# Side-chain substitutions in a minibinder against a helix-turn-helix protein

The target was a helix-turn-helix DNA binding domain protein from Gracegardnervirinae, and the binder was a 93-residue helical miniprotein.

Target sequence: MINTRKSPRTFDTRIIEVGDNVKAGAAALDCKTPSPAAAQAAFDDGRCLLDELLTETTWIPDRPAVQKMYRSLEEAVRLMNLAPNNRRVQGAVIEIADRVLGASIRLADRWTA

Starting binder sequence: MRRRYERLEDLKDEARHVLYGGQDPRMQLRDAMFILLKFHKAGLASAEEYRRARRIYNDFADSSDPDDDEIEAAADPLLRRLRPVIRRLERRR

Modelled complex:
């Protein structure tokens, strides 16, 4: 018998965690010594959290918005894989992160537990 | 509980980073909004202050291609709210 000992985290808490990772990834690029590897790792962590939300059997609020956030972080990671040191690419990735963070804020607020 | 205060120390450090970072104004605006959301959920920002911040943020999301000066002007009221909360958290030590 599998026995879980942890209370499930609420949707808003999980979305805020995505926001934390997205913010960290953008901060890794928006500094004097950008770290594309750190940014990619943070965006991947955020993407994995979204994947967990999307693949669980439990109903989630606003599945289309969460799917859009996932696809956005996929694009950010793809760009960092292709051209990590290109300044224009880094700027584009920061803009993606900004939009995902905005979505995180709206979802966490709207679906506050 | 005591874990709430430990998370608040992390939030305080995060807020200080936003204030002193000298970062891209667009990032400052979203970071400030994100921190105020977390302060509100922790009971450190009133519902009224949070709704005001959200209104400023949403008006900006509807704005067509604002320049850096417009972004900074929108962020300023949110940034001014962070300092009193940081000061309050520092006194609790």
């Amino acid at each position: 018998m599998i026995n879980t000992r942890k209370s499930p985290r609420t949707f808003d808490t999980r979305i805020i965690e995505v926001g934390d990772n997205v913010k960290a990834g953008a901060a890794a690029l928006d500094c004097k010594t950008p770290s594309p590897a750190a940014a990619q790792a943070a965006f991947d962590d955020g993407r994995c959290l979204l994947d967990e939300l999307l693949t669980e059997t439990t109903w989630i609020p606003d599945r289309p918005a969460v799917q859009k956030m996932y696809r956005s972080l996929e694009e950010a990671v793809r760009l960092m894989n292709l051209a990590p040191n290109n300044r224009r690419v880094q700027g584009a990735v920061i803009e993606i992160a900004d939009r995902v963070l905005g979505a995180s804020i709206r979802l966490a607020d709207r679906w506050t537990a | 509980m005591r874990r709430r205060y430990e998370r608040l120390e992390d939030l305080k450090d995060e807020a200080r980073h936003v204030l002193y970072g000298g970062q891209d104004p667009r990032m400052q605006l979203r970071d400030a909004m994100f921190i105020l959301l977390k302060f509100h959920k922790a009971g450190l920002a009133s519902a009224e202050e949070y709704r005001r911040a959200r209104r400023i943020y949403n008006d900006f999301a509807d704005s067509s291609d604002p320049d850096d000066d417009e972004i900074e002007a929108a962020a300023d009221p949110l940034l001014r709210r962070l300092r009193p909360v940081i000061r309050r958290l520092e006194r609790r030590r």

Every structure and binding outcome described here came from computation, and none was measured.

The site was largely helical, with the target's hydrophobic I16, L101 and I105 lying among charged residues such as D12, D20, K23, D98 and D109. The binder laid its second helix across this surface, with further contacts from its first and third helices. Each mutant was compared with the parent sequence, meaning the best design up to that point. All substitutions were in the binder.

## L37F and R54K

The affinity of the L37F/R54K mutant was predicted to sink far below that of the parent sequence. Binder L37 had packed against target I16 and I105, while binder R54 formed a salt bridge with target D109. The mutant could not be placed reliably on the target. A bulkier ring or a shorter basic side chain could each have been responsible, and the parent was kept.

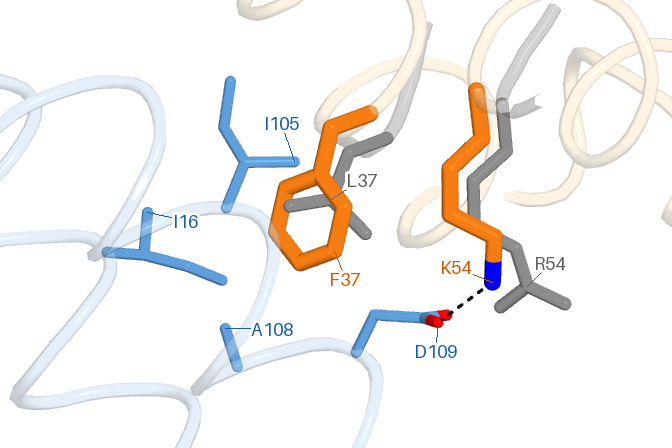
L37F and R54K near target I16, I105 and D109, with old side chains gray, new ones orange and target residues blue. In every panel, a dashed line is a polar contact in that particular model; the text goes by what most predictions agree on, which may be fewer bonds.

## R30E

With R30E in place, the modelled target was engaged much more poorly than by the parent sequence. Binder R30 had made a salt bridge and a backbone hydrogen bond to target D98, and rested against target L101. Glutamate could supply neither polar interaction and would bring like charges together, which may explain why no dependable complex emerged.

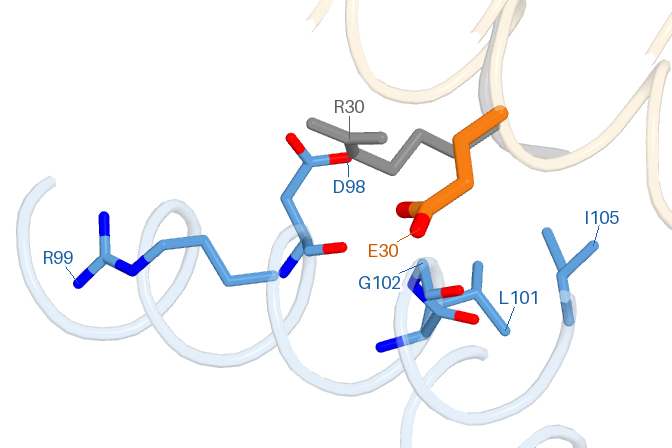
R30E, laid onto the parent's pose, near target D98, L101 and I105.

## E14H

The predicted effect of E14H on affinity was strongly detrimental. Binder E14, in the first helix, had paired with target K23 while sitting near the like-charged target D20. The mutant's placement was uncertain, but the result suggested that the attraction to lysine was worth more than relief from the nearby aspartate.

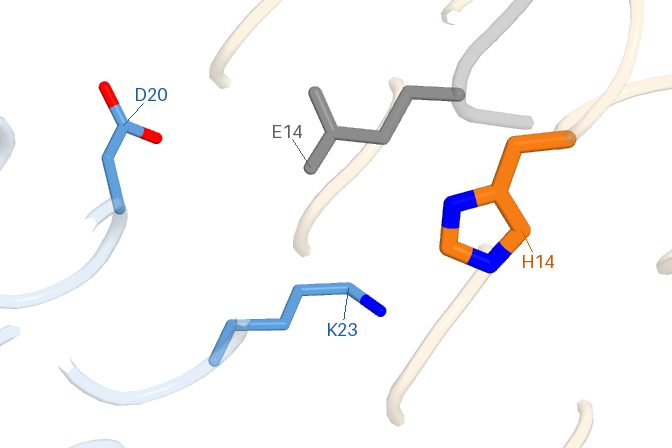
E14H beside target D20 and K23.

## K38M

Computed binding strength for K38M was far lower than for the parent sequence. Binder K38 had done two jobs, packing on target I16 and forming a salt bridge with target D20. Methionine offered a similarly long chain without the charge, so loss of that pairing plausibly lay behind the poorly defined complex.

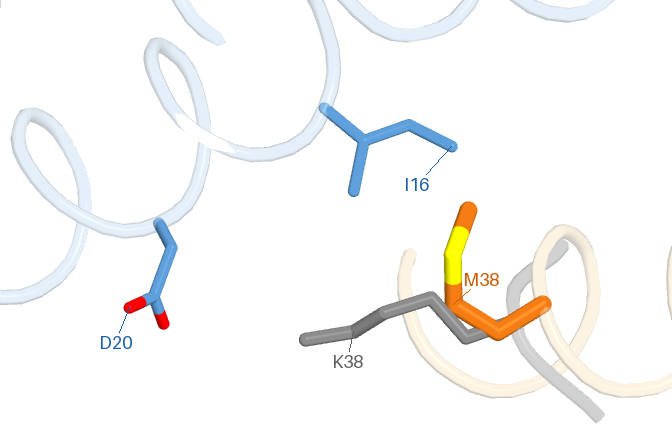
K38M beside target I16 and D20.

## R30F

In simulations of the complex, R30F was predicted to bind much less favorably than the parent sequence, and its orientation was unresolved. A ring might have covered target L101, but could not replace arginine's polar contacts with target D98. Together with R30E, this pointed to a need for a positive hydrogen-bond donor at binder position 30.

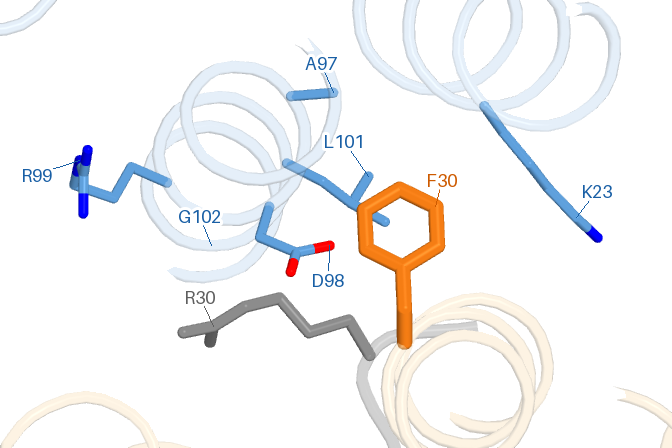
R30F near target D98, L101 and G102.

## L37Y

The L37Y mutant's predicted affinity fell well short of the parent's. Leucine's contacts with target I16 and I105 gave way to an arrangement too uncertain to interpret. Because this substitution stood alone, it gave firmer evidence than the earlier L37F mutant that a large aromatic ring suited the position poorly.

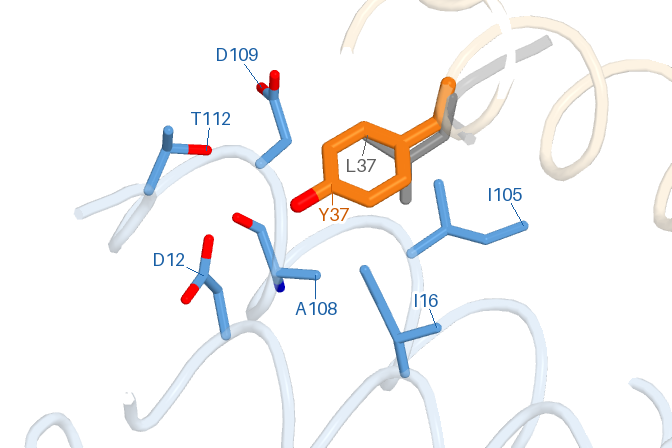
L37Y, laid onto the parent's pose, near target I16, I105 and D109.

## F34L

With F34L, predicted engagement of the target was far weaker than with the parent sequence. Binder F34 had occupied the middle of the site, touching target I16, G19, D20, K23, L101 and I105. No convincing binding mode remained. Leucine was still hydrophobic, so the size and flat shape of the phenyl ring probably mattered.

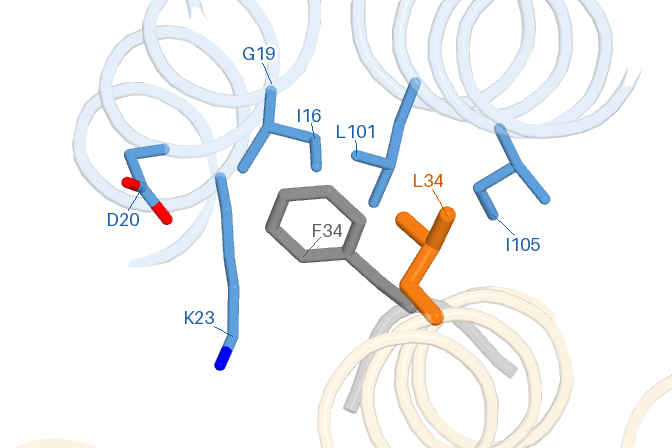
F34L, laid onto the parent's pose, among target I16, G19, K23, L101 and I105.

## E14N, F34W and R54N

The expected effect of E14N, F34W and R54N together was severely detrimental, and the complex was left ill-defined. The asparagines removed the charges that had paired with target K23 and D109, while tryptophan enlarged the central ring. Any of these could have hurt, and their effects could not be separated.

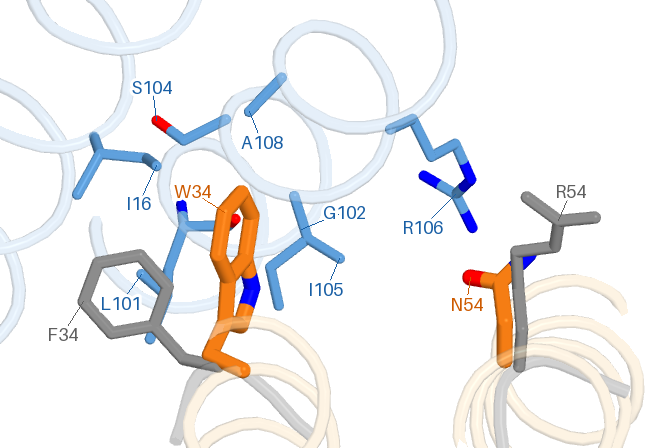
F34W and R54N, laid onto the parent's pose, near target I16, L101 and I105.

## D24N and K38R

Predicted binding strength for D24N/K38R was lower than for the parent sequence, though the drop was smaller than with K38M. Binder D24, in a loop, had only grazed target D30. Arginine preserved the charge that lysine had offered target D20, perhaps softening the loss, but no trustworthy structure confirmed this and either substitution might have carried the cost.

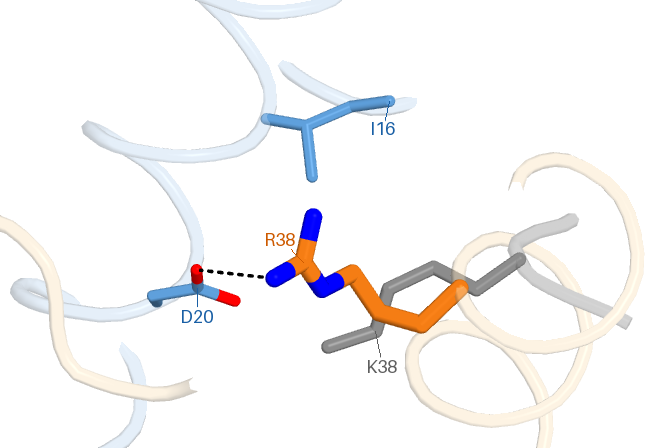
K38R beside target I16 and D20.

## D24P and F34H

In the simulated complex, D24P/F34H was predicted to bind less favorably than the parent sequence and had no well-supported position. Proline would have constrained the loop that brushed target D30, while histidine put a smaller, more polar ring where phenylalanine had met target I16, L101 and I105. Neither could be blamed alone.

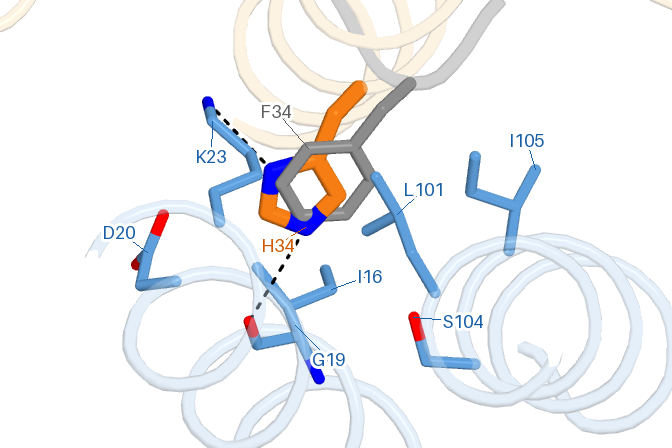
F34H among target I16, D20, K23, L101 and I105.

## D24H and L37G

The computed affinity of D24H/L37G dropped far below the parent's, with the binding geometry left in doubt. Glycine removed the side chain that had met target I16 and I105, and might also have loosened the helix. That seemed a likelier cause than altering the marginal contact of binder D24, though the mutant did not isolate it.

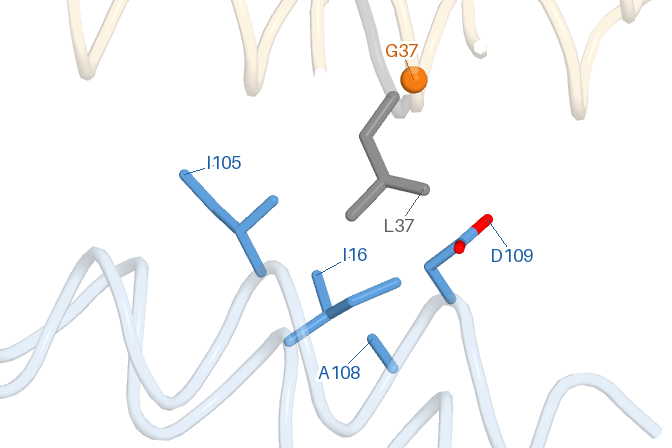
L37G, laid onto the parent's pose, near target I16 and I105.

## D31W

With D31W in place, the modelled target was engaged far better than by the parent sequence. Binder D31, in the second helix, had leaned on target K23 without forming a salt bridge. Tryptophan kept that contact and reached target A27, while binder R30 gained packing on target G102. The broad indole probably covered the lysine's hydrocarbon stem and the small alanine more effectively. This mutant became the parent sequence.

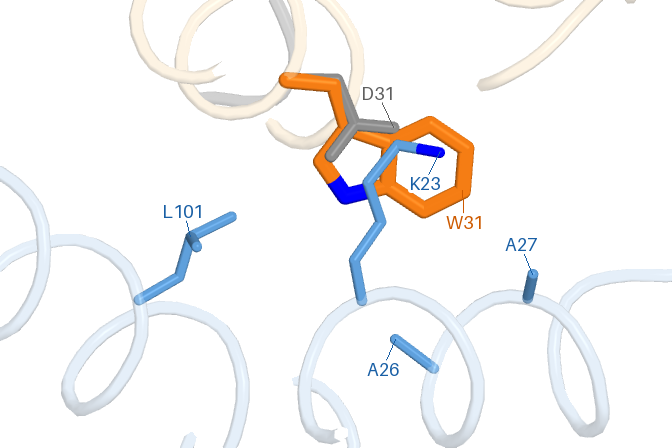
D31W near target K23, A26, A27 and L101.

## W31L and F34N

The predicted effect of W31L with F34N was heavily detrimental. Both rings were removed, the one covering target K23 and A27 and the one in the middle of the site, and the binder could no longer be located with confidence. Lost nonpolar surface was a reasonable explanation, although each substitution's share was unknown. The parent retained W31 and F34.

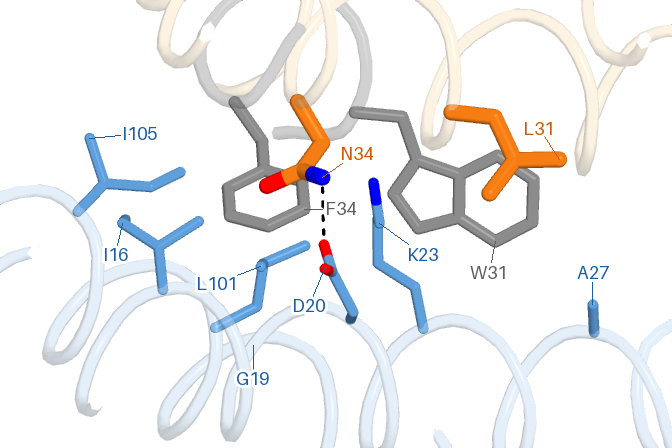
W31L and F34N near target I16, K23, A27, L101 and I105.

## M1D and A61N

Computed binding strength for M1D/A61N was higher than for the parent sequence. Neither the binder's first residue nor position 61, in its third helix, touched the target consistently before or after. Elsewhere, binder R30 lost its packing on target D98. The contacts did not explain the gain, but both substitutions were carried forward.

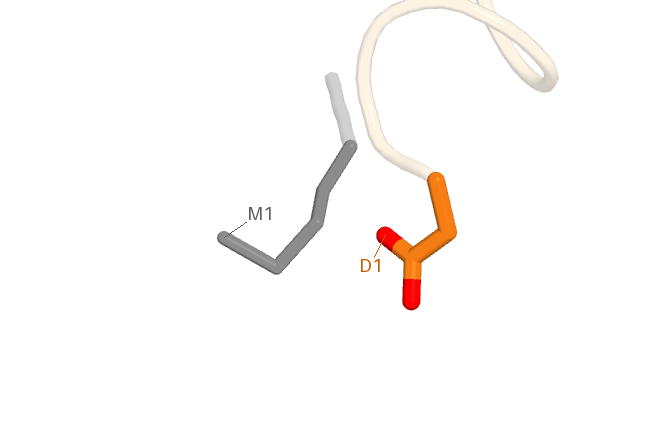
M1D, with no target residue close enough to be drawn.

## R7T, Y20G and V85A

In simulations, the R7T/Y20G/V85A mutant was predicted to bind more favorably than the parent sequence. Binder T7, in the N-terminal loop, just brushed target M1, while binder positions 20 and 85, in the first and fourth helices, remained without lasting target contacts. However, the unchanged binder R2 gained a backbone hydrogen bond to target N21 and packing on target D45 and C48. The substitutions may have helped the N-terminus settle onto the target, though none could be credited individually. All three entered the parent sequence.

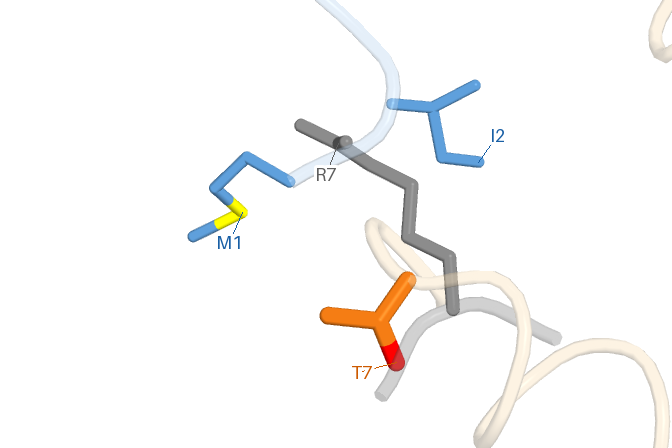
R7T near target M1 and I2.

## Y57F

The Y57F mutant's affinity was predicted to fall below the parent's. Position 57, in the binder's third helix, packed on target I105 with either ring. Binder D24 even gained a backbone hydrogen bond to target D30, and binder M27 gained packing on target A26. These contacts did not account for the cost of removing the hydroxyl, and tyrosine was retained.

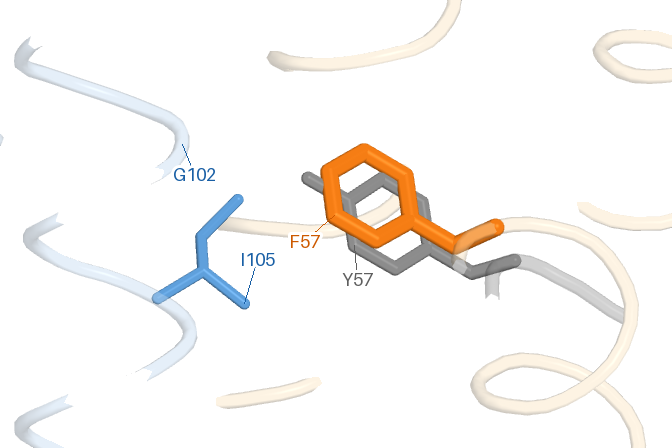
Y57F near target G102 and I105.

## The final design

The best design overall carried M1D, R7T, Y20G, D31W, A61N and V85A. It was predicted to bind far better than the starting sequence, with a confidently modelled interface.

Final binder sequence: DRRRYETLEDLKDEARHVLGGGQDPRMQLRWAMFILLKFHKAGLASAEEYRRARRIYNDFNDSSDPDDDEIEAAADPLLRRLRPAIRRLERRR

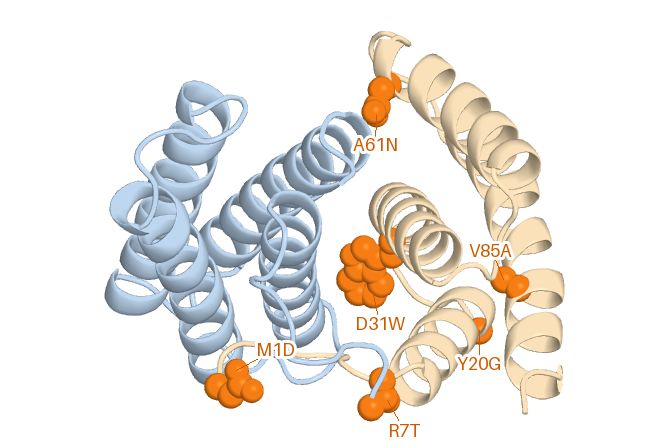
The final complex, with the target pale blue, the binder pale orange and side chains that differ from the start as orange spheres.

## What the target wanted from a binder

The predictions favored a hydrophobic center on the binder's second helix: phenylalanine at 34 against target I16, L101 and I105, leucine at 37 against target I16, and tryptophan at 31 over target K23 and A27. D31W was the only substitution to give a predicted gain on its own. Binder M33 and Y57 added packing on target I105, with tyrosine preferred to phenylalanine at 57.

Around this center, the models favored complementary charges. Binder R30, K38 and E14 paired with target D98, D20 and K23, and single substitutions at each carried a large predicted cost. Binder K41 paired with target D12, and binder R54 and Y50 with target D109, although these were never tested individually. Neither were binder R2 and R4, which extended the final interface to target N21 and D45, with R2 also reaching target E52.

The predictions argued against neutralizing or reversing the paired charges, replacing F34 even with hydrophobic leucine, or putting a bulky ring at 37. They favored keeping the fitted center and its salt bridges intact while covering more nonpolar surface at its edge.